The target is chloroplastic translation initiation factor IF-1 from Cupressales: MSTKKNFVTVEGVVTIAYPNGMFLVHLDNDIDVLTVVSGKIRYRTIRVVPGDRVTVELPLYDLSKGRIIYRHPVKRNDDDDFISATDQY

The starting binder is an 89-residue minibinder: SEQERIDEEQRAQMANIRTHADILRRQLRRGKLEKALVTQRFAKQLLEGAIENADEVTPALAAEFEQEMRDMKVFLRDAYAEIMRRRAQ

In silico complex, binder last:
């Protein structure tokens, strides 16, 4: 039974949403990566838009592509307090 | 072949580690300590994966990377300590 690690994760902010269902994410380590949403996010109808904070999963051997596996909840810290925060997936 | 693919993936993982070590060194030189911490954690994940995956690699290739992995482990440990020391100032 292999204990092989195939993926790493890192947080970032979505900067661009493309018409083809891909997203550009600016990772917290200052790297931009092209991503798609995971099947679970897709099936749960979770909408990803620019400005969202996400967790991205990247293959160890190919960091040029990633998969959004989690969308972080919106925090109420500033003047956007009245924009509805959603916990819906 | 399957073995050639496994070996090439390990070479790619090592290259990714080197790239992020270079990014980390630059971030430390520029005083970007919060970003350096993110990069250090990310590079540590990459290194851990490469170490775990070394069992599947051709023994001669694994031997090639053995010293580099040890050196990188020390570098990332020392970088973490440096980041924490400078953040406390």

Two binder helices cover the site. Its hydrophobic part includes target strand residues Val8, Val10 and Ile31 and target loop residues Leu60, Tyr61 and Leu63, while target Asp28, Asn29 and Asp30 form a polar edge. Below, residues not marked as the target's belong to the binder. All structures and binding outcomes are predictions, with no experimental measurements behind them.

The first design combines Ala12Leu and Thr39Lys. Ala12, in helix 1, rests against target Tyr61, and Thr39, in helix 2, grazes target Asn29. This variant is predicted to bind far worse than the starting binder, which remains the parent sequence. No reliable binding arrangement emerges, so contacts cannot show which larger side chain is responsible.

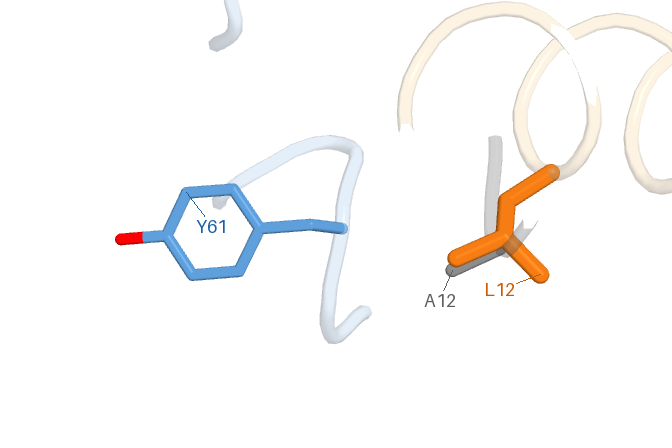
Ala12Leu beside target Tyr61, with the old side chain gray, the new one orange and the target blue. Here and below, any dashes link polar atoms that lie close in one sampled model; some don't hold up in repeat predictions, and the text doesn't count them.

The next design changes helix 1 with Gln13Thr and Ile23Leu. Gln13 lies against target Leu60 and Tyr61, while Ile23 scarcely reaches target Ile31. With both mutations in place, the binder is predicted to outbind the parent sequence by a wide margin, and both are carried forward. Thr13 keeps only the contact with target Leu60, Leu23 settles against target Ile31, and Leu46 gains target Leu60. Better hydrophobic fit is a plausible cause, though neither mutation can be credited alone.

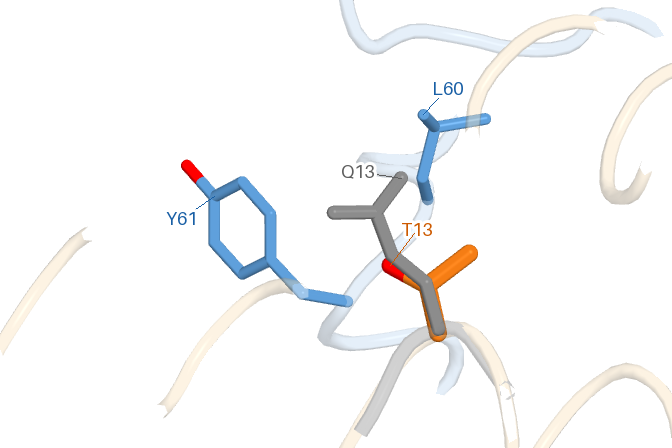
Gln13Thr with target Leu60 and Tyr61.

Ala12Ile enlarges the alanine next to target Tyr61, and Lys35Asn replaces a helix 2 lysine that forms a salt bridge with target Asp30. The pair leaves predicted binding about as good as before and is not kept. Ile12 still meets target Tyr61, and Asn35 hydrogen-bonds to the backbone of target Asp28, so one polar interaction may substitute for another.

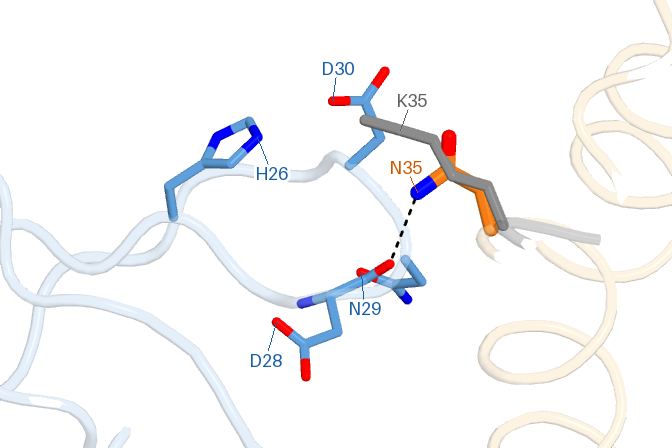
Lys35Asn with target Asp28, Asn29 and Asp30.

Phe42Met alters the middle of helix 2, where the aromatic ring contacts target Val8, Val10, Leu58 and Leu63. Following this mutation, the binder is expected to bind more tightly, and it becomes the parent sequence. Met42 touches only target Val8 and Val10, but Gln27 now hydrogen-bonds to the backbone of target Asn29, and Thr39 bonds to the same residue. Flexible methionine may let the helices settle against the polar edge.

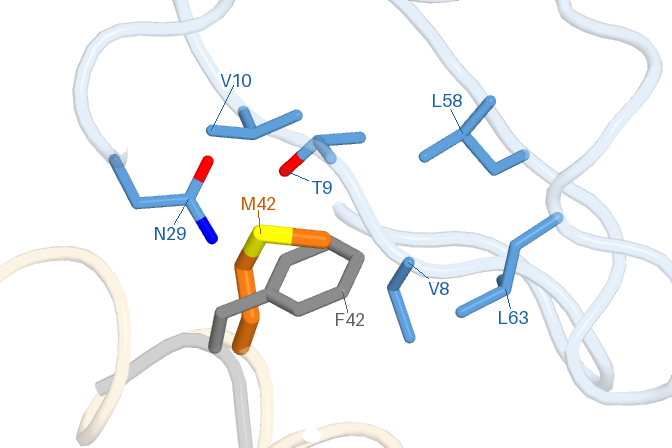
Phe42Met among target Val8, Val10, Asn29, Leu58 and Leu63.

Val38Ala trims a helix 2 side chain lying against target Asp28 and Asn29. The binder with this mutation roughly matches the parent sequence in predicted binding, and valine stays. Alanine reaches both target residues, and contacts elsewhere are both gained and lost, suggesting that valine's extra bulk adds little.

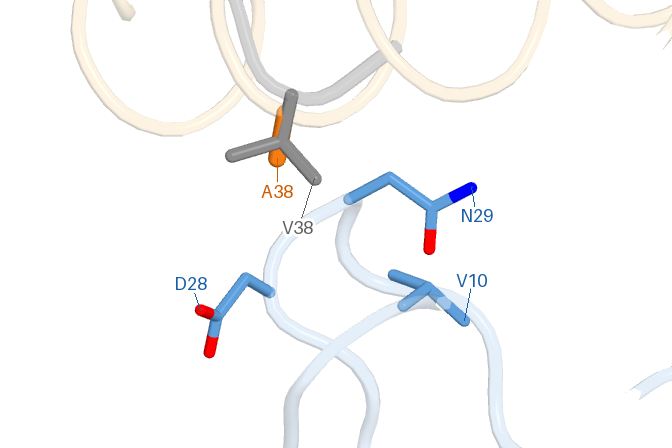
Val38Ala with target Val10, Asp28 and Asn29.

Glu9Leu changes a helix 1 neighbor of target Tyr61, while Met42Trp replaces the methionine on target Val8 and Val10. With these mutations, the modelled binder holds the target far less firmly, and neither is kept. Leu9 retains target Tyr61 and adds target Met1; Trp42 additionally reaches target Leu27, Asn29, Ile31, Leu58 and Leu63. More contact need not mean better fit. The large ring may crowd the site, consistent with methionine's advantage over phenylalanine, but Glu9Leu could also contribute.

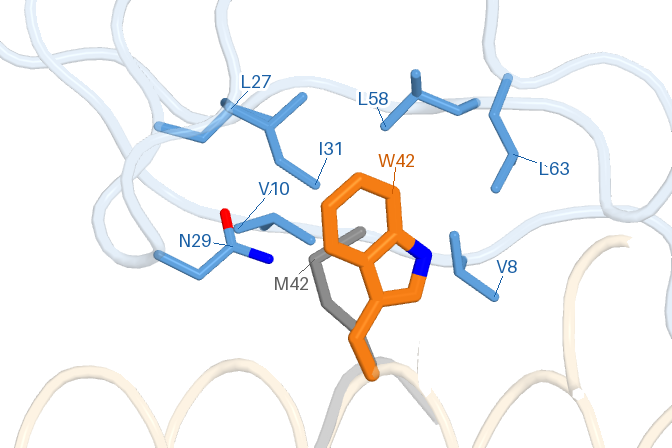
Met42Trp among target Val8, Val10, Leu27, Asn29, Ile31, Leu58 and Leu63.

Glu52Gln removes a charge from a helix 2 residue that only brushes target Lys5. This variant is predicted to bind about as well as the parent sequence, which stands. Glutamine makes the same marginal contact, so the charge here probably matters little.

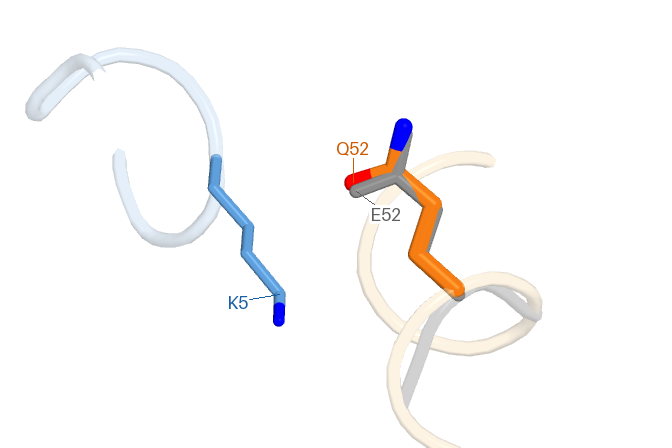
Glu52Gln beside target Lys5.

Another design pairs Glu9Ser, at the contact with target Tyr61, with Val38Gln, beside target Asp28 and Asn29. With these in place, the binder is predicted to underperform the parent sequence and is set aside. Both new residues keep their partners, but Thr39 loses its hydrogen bond to target Asn29. That bond also disappears with Val38Ala at no apparent cost, so the contacts do not readily explain the decline.

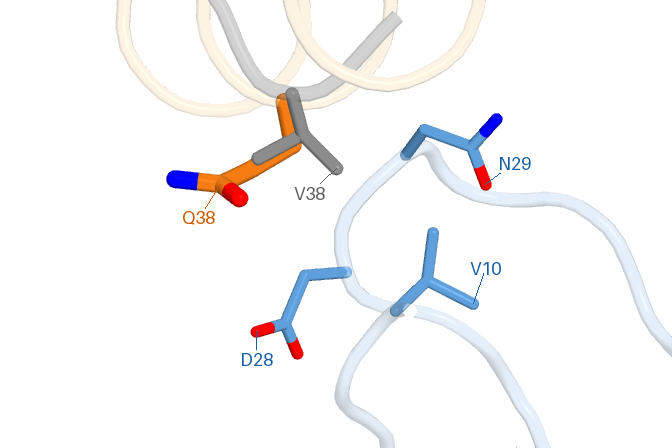
Val38Gln with target Val10, Asp28 and Asn29.

Glu9Asp shortens the side chain on target Tyr61, and Thr13Arg lengthens the one on target Leu60. Together they leave a much weaker binder in the prediction, and both are dropped. Asp9 still touches target Tyr61 and Arg13 spans target Leu60 and Tyr61, but Leu46 loses target Val8 and Thr39 loses its hydrogen bond. A long, charged residue at position 13 may disturb the seating of helix 2, although its effect is not isolated.

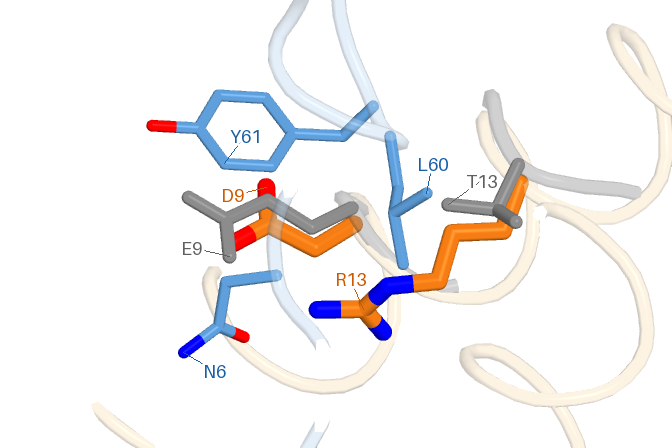
Thr13Arg and Glu9Asp with target Asn6, Leu60 and Tyr61.

Glu9Pro and Leu23Asp alter the helix 1 contacts with target Tyr61 and Ile31, respectively. Following these mutations, the binder is expected to bind less tightly, so the parent sequence stays. Pro9 remains against target Tyr61, but Asp23 finds no stable partner, His20 leaves target Ile31, and both hydrogen bonds to target Asn29 vanish. A carboxylate probably suits this hydrophobic spot poorly, and proline may also strain the helix.

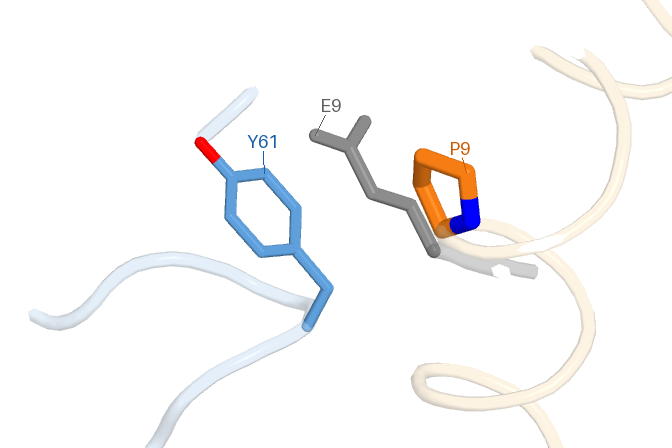
Glu9Pro beside target Tyr61.

Glu9Leu returns at the contact with target Tyr61, now with Leu46Lys, which replaces a helix 2 leucine nestled among target Val8, Leu60 and Leu63. The binder with this pair falls far below the parent sequence in computed binding and is discarded. Leu9 keeps target Tyr61. Lys46 hydrogen-bonds to the backbone of target Pro59 and Leu60 but loses target Leu63, and Gln45 loses its backbone bond to target Thr9. The new bonds may not repay the cost of burying a charge, though Glu9Leu again clouds the attribution.

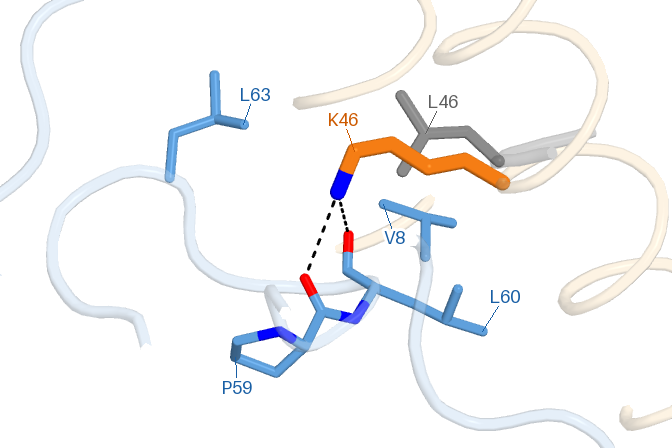
Leu46Lys among target Val8, Pro59, Leu60 and Leu63.

Thr13Gln and Leu23Ile restore the starting residues at the contacts with target Leu60 and Ile31. With this reversal, the modelled binder holds the target much less firmly, so Thr13 and Leu23 stay. Gln13 regains target Tyr61, and Ile23 still meets target Ile31. These contacts do not explain the loss, but the preference for the threonine and leucine pair evidently holds with either phenylalanine or methionine at position 42.

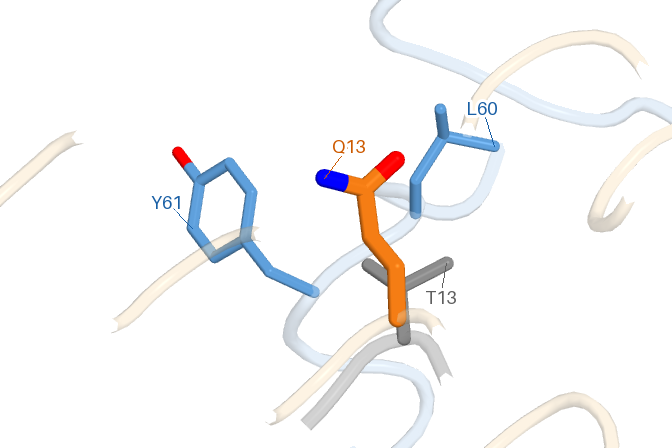
Thr13Gln with target Leu60 and Tyr61.

Ala12Pro and Asn16Asp lie a turn apart in helix 1. Ala12 touches target Tyr61, while Asn16 hydrogen-bonds to the backbone of target Leu60 and rests on target Leu63. This variant is predicted to bind far worse and is not kept. The complex is too uncertain to assign contacts. Proline may disrupt the helix, and aspartate lacks asparagine's hydrogen-bond donor, so either could be responsible.

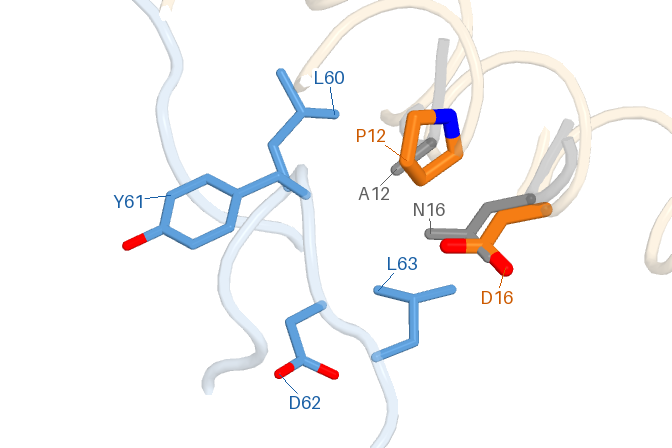
Asn16Asp and Ala12Pro with target Leu60, Tyr61, Asp62 and Leu63.

His20Val replaces a helix 1 residue lying on target Ile31, and Asn53Gln extends a helix 2 residue hydrogen-bonded to target Asn6. With both in place, the binder is predicted to outbind the parent sequence and takes over that role. Val20 only skims target Leu63, and Gln53 preserves the bond. Met42 now reaches target Ile31 and Leu63, while Gln45 adds a hydrogen bond to target Thr9. The smaller valine may make room for methionine, but the two mutations are not tested separately.

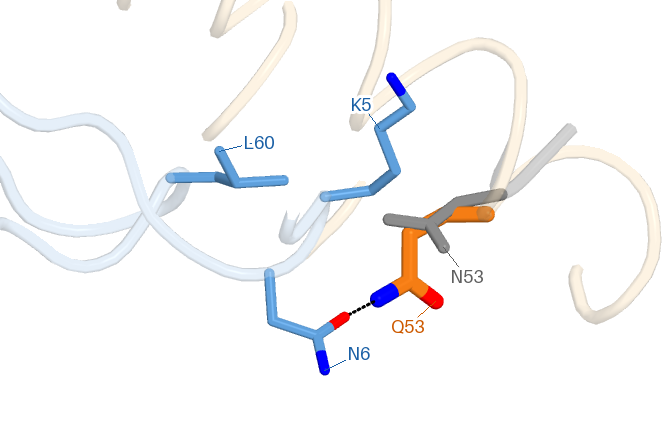
Asn53Gln with target Lys5, Asn6 and Leu60.

Thr13Ile and Gln45Val make two positions more hydrophobic. Thr13 touches target Leu60, and Gln45, in helix 2, lies on target Val8 while bonding to target Thr9. The mutations leave predicted binding about equal and are not adopted. Ile13 adds target Tyr61, whereas Val45 keeps target Val8 but gives up the hydrogen bonds. Added hydrophobic contact may offset the polar losses.

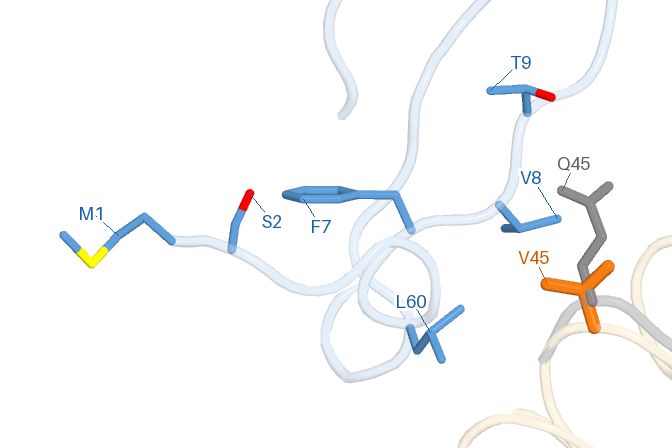
Gln45Val with target Phe7, Val8 and Thr9.

Lys35Asn, now alone, replaces the lysine paired with target Asp30. Following this mutation, the binder is expected to bind about as tightly as the parent sequence, which is retained. Asn35 again bonds to the backbone of target Asp28, supporting the inference that the salt bridge is replaceable.

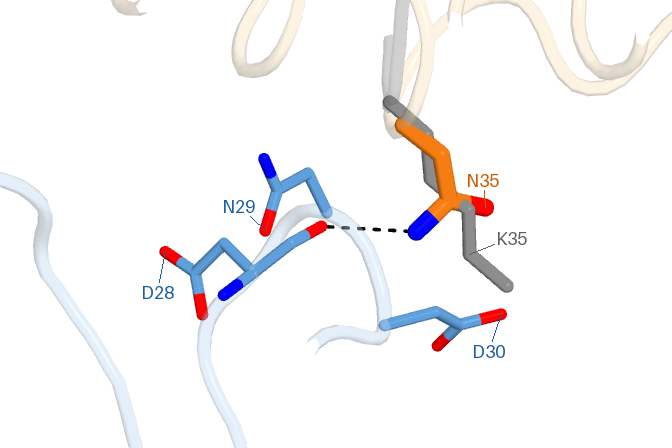
Lys35Asn beside target Asp28, Asn29 and Asp30.

Val20Ile enlarges the residue skimming target Leu63, and Glu52Leu replaces a glutamate that now rests on target Lys5. The binder with both approximately matches the parent sequence in predicted binding, and neither is kept. Ile20 makes fuller contact with target Leu63, but Leu52 has no lasting partner and Gln53 loses its bond to target Asn6. Small gains and losses may cancel.

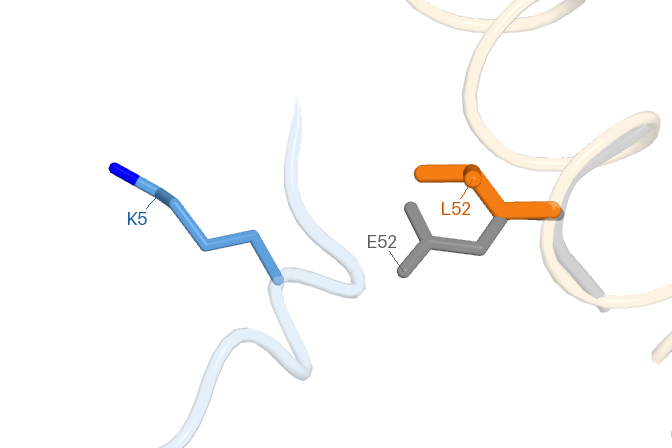
Glu52Leu beside target Lys5.

The best design overall carries Gln13Thr, His20Val, Ile23Leu, Phe42Met and Asn53Gln. It has a confidently modelled interface and is predicted to bind far better than the starting binder.

Its sequence is: SEQERIDEEQRATMANIRTVADLLRRQLRRGKLEKALVTQRMAKQLLEGAIEQADEVTPALAAEFEQEMRDMKVFLRDAYAEIMRRRAQ

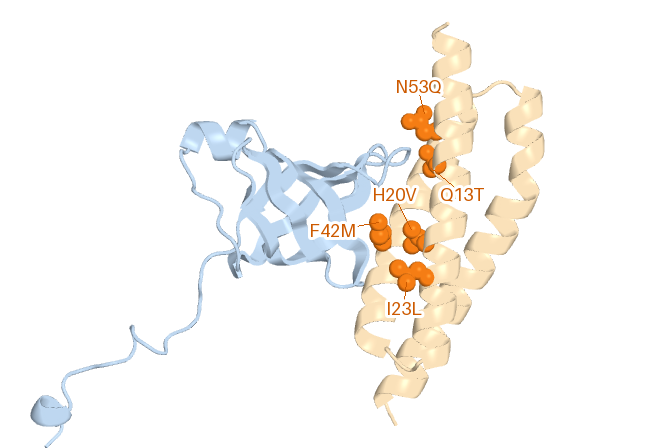
The final complex, with the target pale blue, the binder pale orange and side chains that differ from the start as orange spheres.

Against this target, the predictions favor a hydrophobic center of moderate bulk: flexible Met42 on target Val10, Ile31 and Leu63, Leu46 on target Val8, Leu60 and Leu63, and Leu23 on target Ile31. The favored designs also carry branched side chains at positions 13 (threonine or isoleucine) and 20 (valine or isoleucine). Around this center, they keep Glu9 and Ala12 against target Tyr61, Asn16 bonded to the backbone of target Leu60, and polar Gln27, Thr39 and Gln53 facing target Asn29 and Asn6. Positions 35, 38, 45 and 52 tolerate some substitution.

The predictions disfavor aromatic bulk at position 42, charge at 23 or 46, long polar residues at 13, and proline in helix 1. They also count against Leu12 with Lys39, Ser9 with Gln38, and the design carrying Asp16. Apart from the preference for methionine over phenylalanine, these cautions rest on paired mutations and are less certain for any single residue.